# A helical minibinder for a Nocardia immunity protein

The target was immunity protein 8 of a polymorphic toxin system from Nocardia, or possibly one domain of it.

Target sequence: MDSSADFGARMVRYTLFVMVPPTDDDSDGFDSFQFVVTGPLLPRAGESLEFDGPGGFSLSLLVIEVTHWFFDAADESGQPFRLVVEAQPVPTGLADAQKLLDPTALEHWIGQHPTLALAA

Starting binder, 86 residues: MSKELKKKLKEVKKLIKKYEKEVLKKPSEVLKEIKKFVKEAKKVLKEAEEAYKEYGDEIARDVQIAKHYFYEAAGILQTARREISR

The two are predicted to dock like this:
């Protein structure tokens, strides 16, 4: 195997946490949804994420912060570390992002993308 | 100041462990409690961020712990909504 072929097999798995401005009375200043992404690279703050979907629906996000947690084995024996990418919708994509606050809509949308999975 | 924040963080961690178990067993019964808990976790995070402006690096780790707990609390709420909707 030549060295030029080795770079393409690696994937990174992280939790994408989407902070959405409040829509209604029960949100008390914020709402959110999250899911797992498997992709070629861990995004950085300031980068954009675009998830296209059928029917012209898309989730367009700006990455705000990336956090790596490494857990003490005594406290978190089954979970050695956690990668979280916090993002927010771009202004023109807010309405589409808010639709995913509905858990049925979110699950359906995630199922349309092979690189996405439901979180906890 | 730092001791007060650490006490609040320990309390939030205990509630995370409690609601992680309850949300899978009785999601409809605990939904309102979980919503209040997420608000409290966010409030603790805001308090840590405000304290960071005054105390800086002394409490930087506590801010990150508060953020981690807030994400976990928000995840429990998402789980509750999903379990209720089936």

The site lay largely across the target's strands, where F17, M19, W69 and V84 offered nonpolar surface among the charged D31, E65, R82 and E86. Target F30 and F71 flanked it from loops, and P103 from a helix. The binder met this surface mainly with its third helix, while its second helix reached target F30.

All structures and outcomes here were computed, and none rests on a binding measurement. Each mutant was made from the running best, initially the starting binder, and compared with it.

## The F30 loop and the length of helix 3

The first mutant combined V38A and R82E. Binder V38, in helix 2, rested against target F30, while binder R82, in helix 3, grazed target P103, A119 and A120. The pair was predicted to weaken binding greatly, and the binder could not be placed reliably. Alanine may have covered F30 too poorly, or the charge reversal may have been unfavorable.

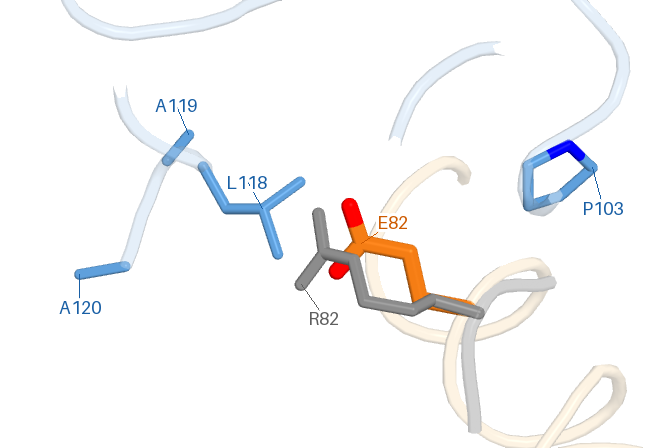
Binder R82E near target P103, L118, A119 and A120, with the old side chain gray, the new one orange and target residues blue. The close-ups each come from a single predicted structure, whose polar contacts are dashed; the description keeps to bonds found in a majority of the models.

Q78E, R82Q and S85P all fell in helix 3. Binder Q78 lay against target Q34 and hydrogen-bonded to its backbone; binder R82 and S85 made light contacts around target P103. Predicted binding dropped sharply, leaving no dependable model of the complex. Glutamate lacks glutamine's side-chain hydrogen-bond donor, and proline disrupts helices, so either could have been responsible.

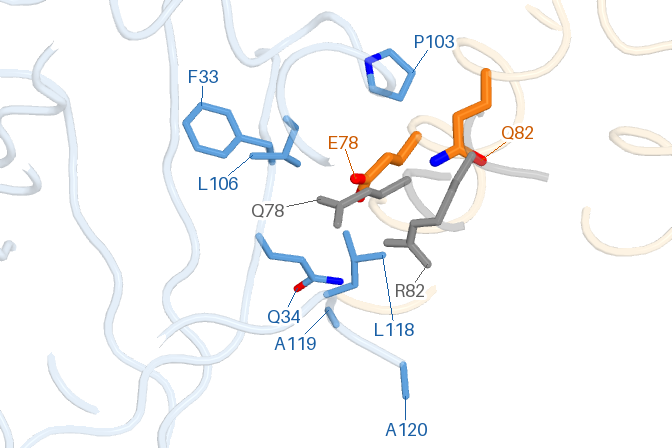
Binder Q78E and R82Q with target F33, Q34, P103, L106 and A119.

Q64E was paired with F70L. Binder Q64 brushed target T67 and W69, whereas binder F70 nestled against target F17, M19 and F30. This mutant was predicted to bind far more weakly, with an uncertain position on the target. Leucine may have been too small to span that nonpolar patch, although the new charge near target E65 could also have mattered.

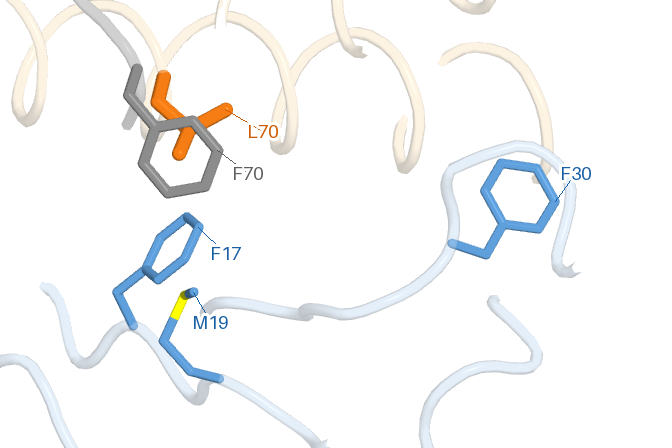
Binder F70L with target F17, M19 and F30.

K35R and K39D replaced helix 2 lysines that had no persistent contact with the target. Predicted binding was essentially unchanged, and neither mutation was kept. Binder R35 gained a salt bridge to target D31 and a hydrogen bond to the F30 backbone, while binder D39 skimmed target D28 and F30. Placing an aspartate near D28 may have offset those gains, or such exposed contacts may have been worth little.

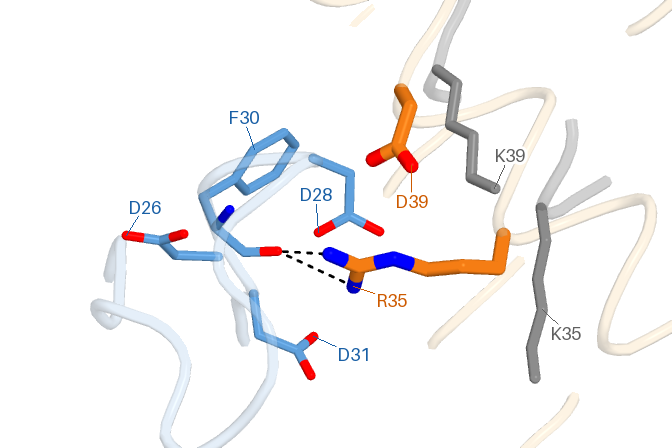
Binder K39D and K35R with target D26, D28, F30 and D31.

## Polar contacts on the strands

K67R and Q78H altered binder K67, which formed a salt bridge with target E65, and binder Q78, the partner of the target Q34 backbone. Together they were predicted to weaken binding severely, and no trustworthy arrangement emerged. Arginine preserved the charge, so the likely problem was its shape or the inability of histidine to reproduce glutamine's reach.

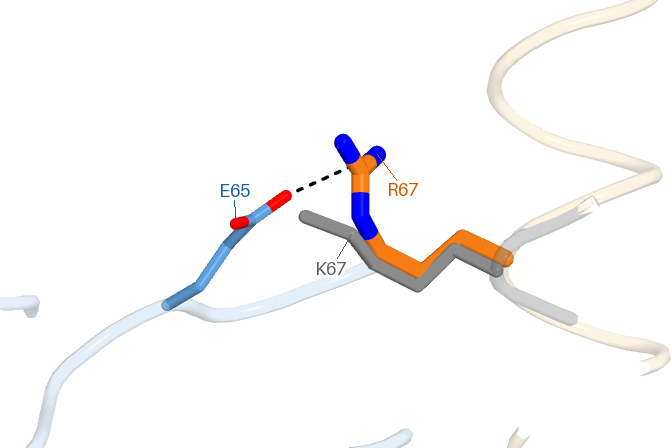
Binder K67R with target E65.

The next mutant carried K42S, F70L and Q78N. Binder K42 had lain against target F30, binder F70 against target F17, M19 and F30, and binder Q78 against target Q34. A large loss of binding was predicted, with the binder's placement unresolved. Every replacement was smaller than the original, and asparagine, though it retains the amide, may have fallen short of the target backbone.

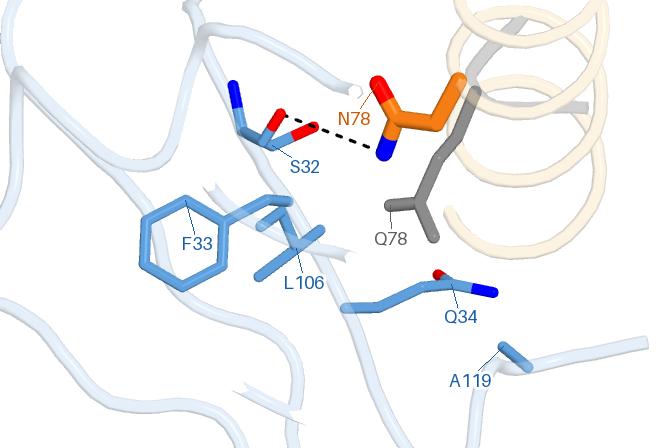
Binder Q78N with target S32, F33, Q34, L106 and A119.

Y71W, E72Q and Q78L came together. Binder Y71 contacted target F17, W69 and V84 and hydrogen-bonded to E86; binder E72 formed a salt bridge with target R82; binder Q78 bonded to the target Q34 backbone. The set was predicted to weaken binding drastically and gave no credible complex. It removed the hydroxyl, charge and amide behind those polar interactions, so the loss could not be assigned to one position.

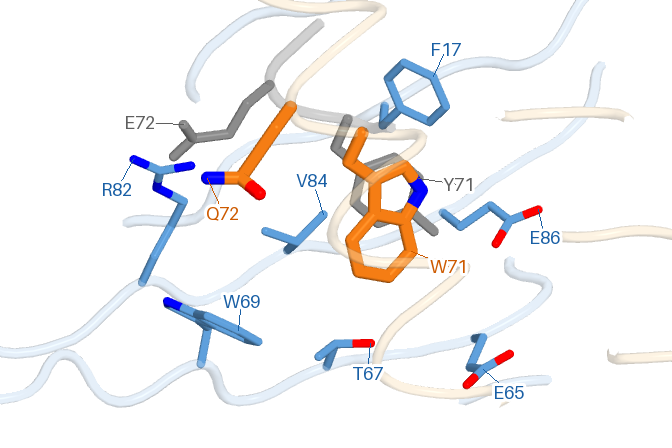
Binder Y71W and E72Q with target F17, W69, R82, V84 and E86.

## The surface around W69

M1G, K13R and H68Y were spread along the binder. M1 and the helix 1 residue K13 had no lasting target contacts, while H68 lay against target W69, F71 and R82 and hydrogen-bonded to the last of these. This combination was predicted to strengthen binding, and it became the running best.

Binder Y68 kept the same neighbors without the hydrogen bond, R13 lightly touched target E76, and G1 made no steady contact. A larger ring plausibly covered the target's aromatic side chains better, though the tyrosine was not tested alone.

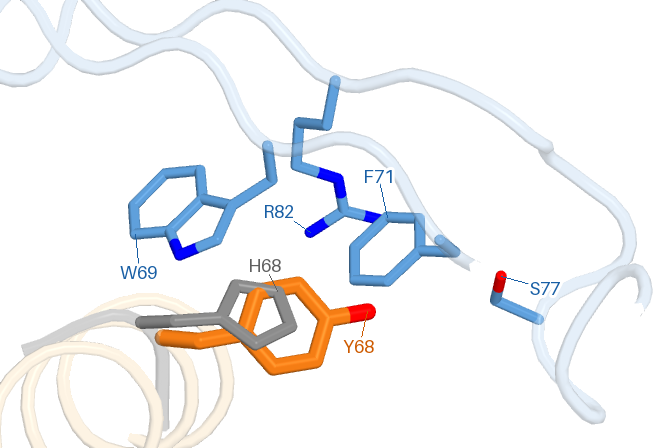
Binder H68Y with target W69, F71, S77 and R82.

R13E, Y71W and S85L followed. Binder R13 had just reached target E76, binder Y71 had joined nonpolar contacts to a hydrogen bond with target E86, and binder S85 had grazed target P103 and T104. Binding was predicted to be much weaker.

Binder W71 touched target F17, T67 and V84 but lost W69 and E86, and E13 no longer reached the target. Binder L85 settled against target P103 and T104, and binder Q64 against W69. These added contacts apparently could not compensate for losing the tyrosine's fit, the positive charge near E76, or both.

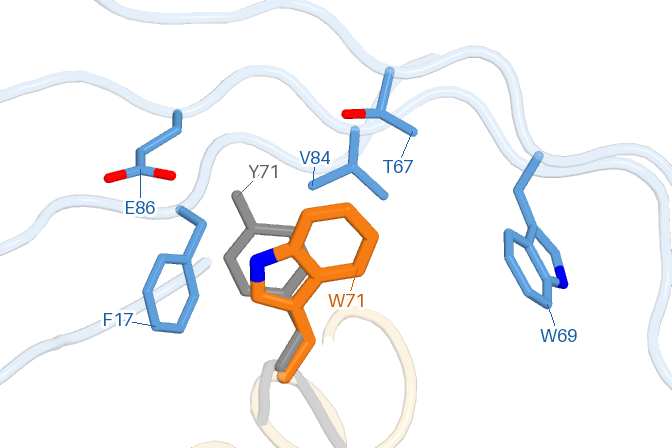
Binder Y71W with target F17, T67, W69, V84 and E86.

Q64M, K67H and Q78H changed helix 3 again. Binder Q64 brushed target W69, binder K67 lay against W69 while pairing with E65, and binder Q78 contacted target F33 and Q34. The prediction was a steep fall in binding, without a well-defined complex. Histidine is short and mostly neutral, and probably replaced neither the lysine's salt bridge nor the glutamine's backbone hydrogen bond.

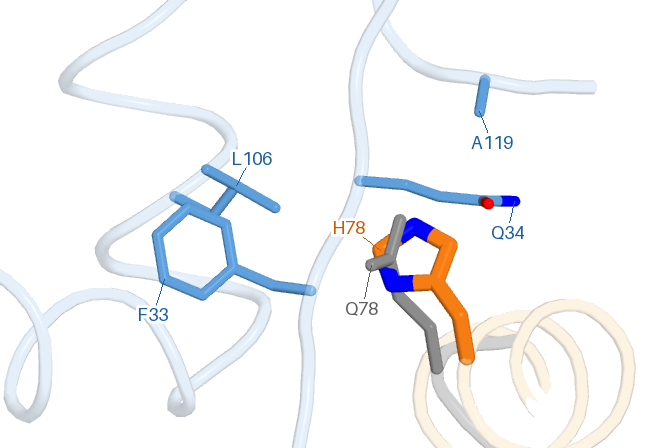
Binder Q78H with target F33, Q34, L106 and A119.

## Target F30 and the margins of the site

K42W and E72D involved binder K42, which leaned on target F30, and binder E72, which paired with target R82. The two were predicted to strengthen binding and were carried into the running best.

Binder W42 still contacted F30, D72 retained the salt bridge, and binder Y68 gained a hydrogen bond to target R82 involving the backbone. Tryptophan offers a phenylalanine more nonpolar surface than lysine does, and the shorter acid may have positioned target R82 more favorably. Their separate contributions remained unknown.

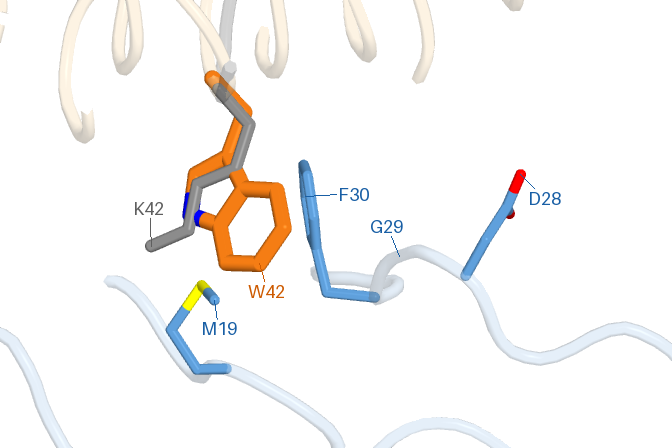
Binder K42W with target M19, D28, G29 and F30.

E20Q and L24R changed helix 1 residues without steady target contacts, and W42F changed the ring beside target F30. Predicted binding stayed about level, so the running best was retained. Binder F42 touched both target M19 and F30, R24 grazed target A120, and Q20 remained out of contact. This suggested that either aromatic residue could serve at position 42.

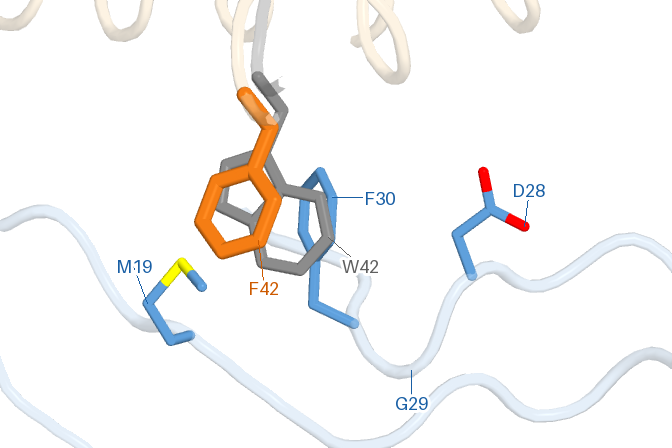
Binder W42F with target M19, D28, G29 and F30.

E11K and E54K reversed charges in helices 1 and 2, where neither glutamate had consistently touched the target. They were predicted to make little difference to binding and were not adopted. The lysines also stayed clear of the target, which probably explains the tolerance. Binder S85 gained contact with target P103, to no evident benefit.

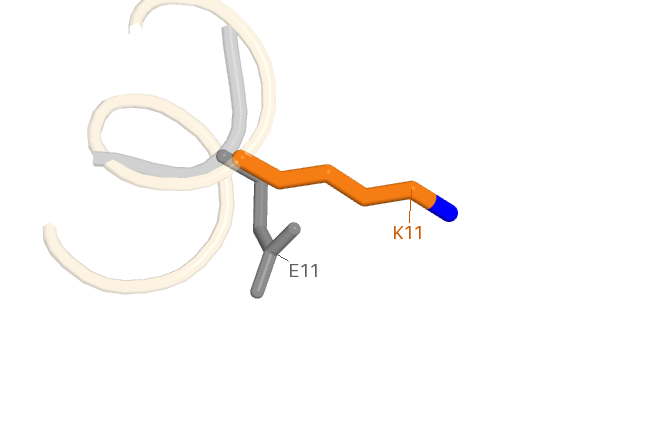
Binder E11K, with no target residue close enough to be drawn.

W42I was combined with Q64L. Binder W42 rested on target F30, and binder Q64 made a backbone hydrogen bond with target W69. The pair was predicted to weaken binding greatly. Both interactions persisted with the new residues, although binder R81 lost contact with target P103. The contacts did not readily explain so large a loss; a branched side chain may have fitted F30 less well than a flat ring.

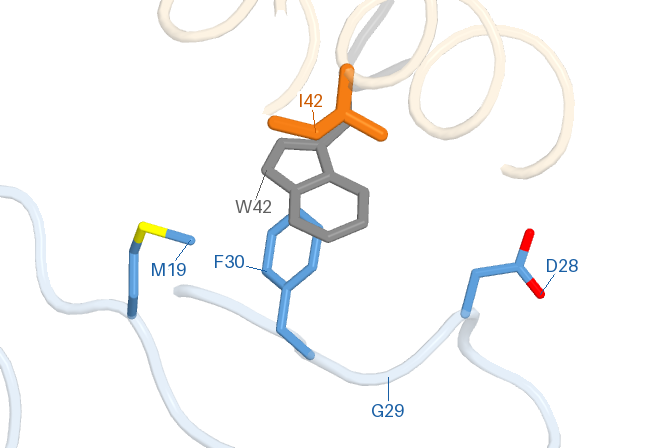
Binder W42I with target M19, D28, G29 and F30.

## Helix 3 across the sheet

K67I and Q78S replaced the binder lysine that contacted target E65 and W69 and the glutamine bonded to the target Q34 backbone. Far weaker binding was predicted, and the binder's position was uncertain. Isoleucine cannot form a salt bridge, and serine was probably too short to take over the hydrogen bond.

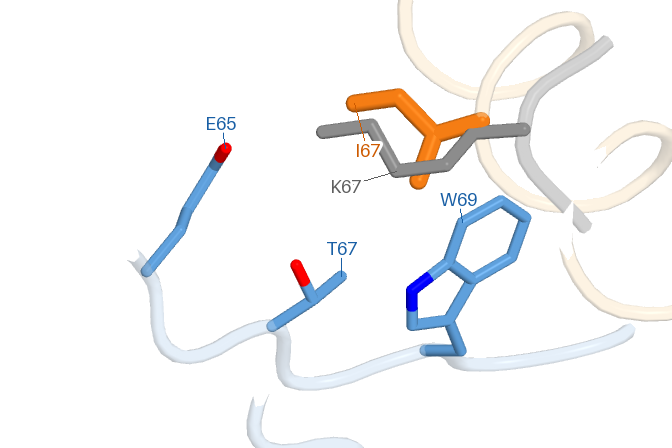
Binder K67I with target E65, T67 and W69.

K67S changed the same partner of target E65 and W69, this time alongside S85T, at a binder residue that only skimmed target P103 and T104. This mutant, too, was predicted to weaken binding severely and yielded no reliable complex. Because S85T was a modest change at the periphery, losing the lysine's charge and long aliphatic chain was the likelier cause.

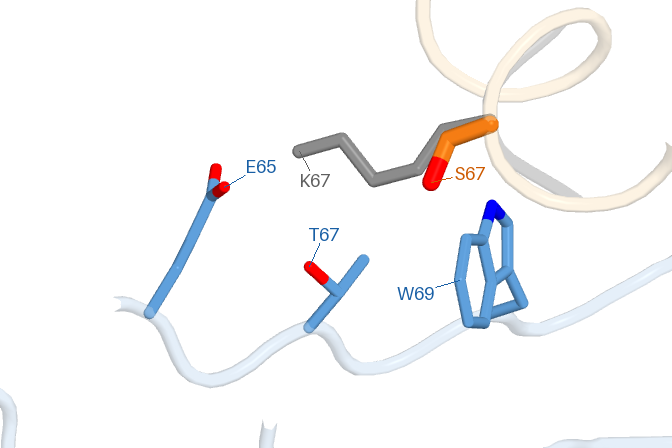
Binder K67S, laid onto the earlier design's pose, with target E65, T67 and W69.

Y71F, R81E and R82E were introduced together. Binder Y71 hydrogen-bonded to target E86, binder R81 paired with target D31 and lay against P103, and binder R82 lightly touched target P103, A119 and A120. Predicted binding fell heavily, and no convincing placement was found. Phenylalanine lacked the hydroxyl for E86, while E81 would probably have been repelled by D31.

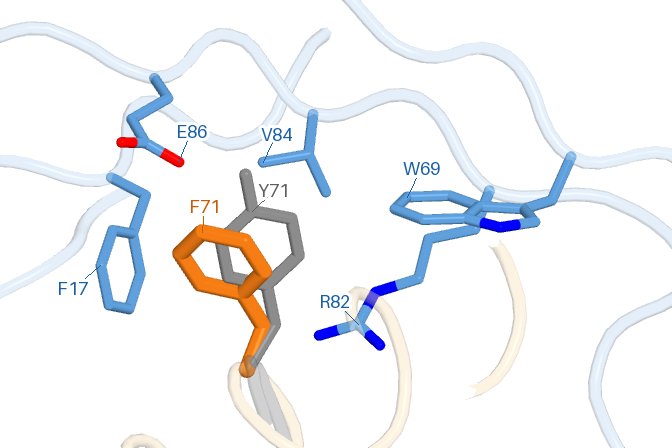
Binder Y71F, laid onto the earlier design's pose, with target F17, W69, R82, V84 and E86.

Y71A and R81Q removed the binder ring that contacted target F17, W69, V84 and E86 and the charge that paired with target D31. They were predicted to weaken binding substantially, leaving the complex poorly defined. Alanine would have left a gap at the center of the interface, and glutamine could not have maintained the salt bridge.

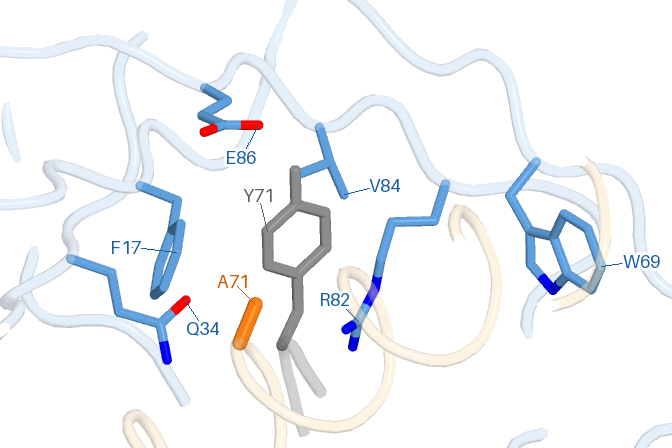
Binder Y71A with target F17, Q34, W69, R82, V84 and E86.

W42K restored the original lysine beside target F30, while Y68Q replaced the binder ring against target W69, F71 and R82. This mutant was predicted to weaken binding, though less severely. Binder K42 still touched F30, and Q68 kept W69 and F71 but lost its interactions with target R82. The result was consistent with aromatic residues helping at one or both positions.

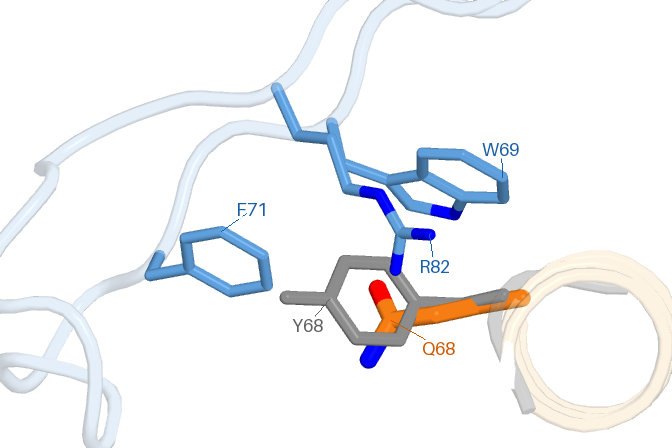
Binder Y68Q with target W69, F71 and R82.

## The interface as a whole

The best design overall carried M1G, K13R, H68Y, K42W and E72D, and was predicted to bind far more strongly than the starting binder. Its confidently modelled interface also showed salt bridges from binder R13 to target E76 and from binder K39 to target D28.

Final sequence: GSKELKKKLKEVRKLIKKYEKEVLKKPSEVLKEIKKFVKEAWKVLKEAEEAYKEYGDEIARDVQIAKYYFYDAAGILQTARREISR

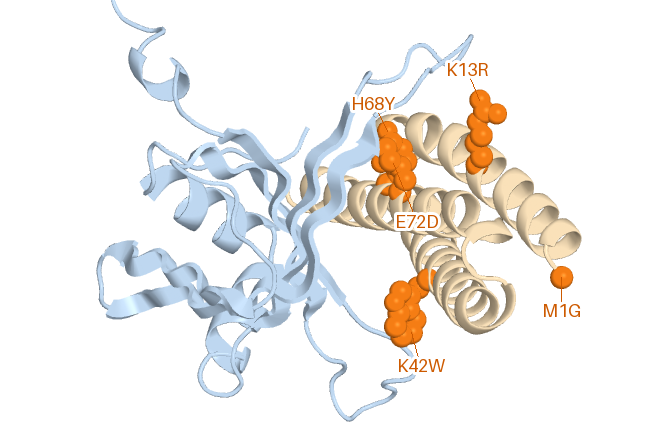
The final complex, with the target pale blue, the binder pale orange and the side chains that differ from the start as orange spheres.

The predictions favored a binder that covered the target's nonpolar surface with aromatic rings. These were F70 against target F17, M19 and F30; Y71 against target F17, W69 and V84, with its hydroxyl available to E86; Y68 against target W69, F71 and R82; and tryptophan or phenylalanine at position 42 against target F30. Binder V38 and A74 completed this surface.

Around the rings, the predictions favored polar side chains of suitable charge and reach: binder K67 for target E65, an acid at 72 for target R82, Q78 for the target Q34 backbone, and R81 for target D31.

They argued against replacing binder K67, F70, Y71, Q78 or R81, even with similar residues, and against acids near the target's acidic groups or proline within helix 3. Every mutant combined several mutations, so these preferences are inferences, best supported at positions 67, 71 and 78, where several different replacements all accompanied large predicted losses.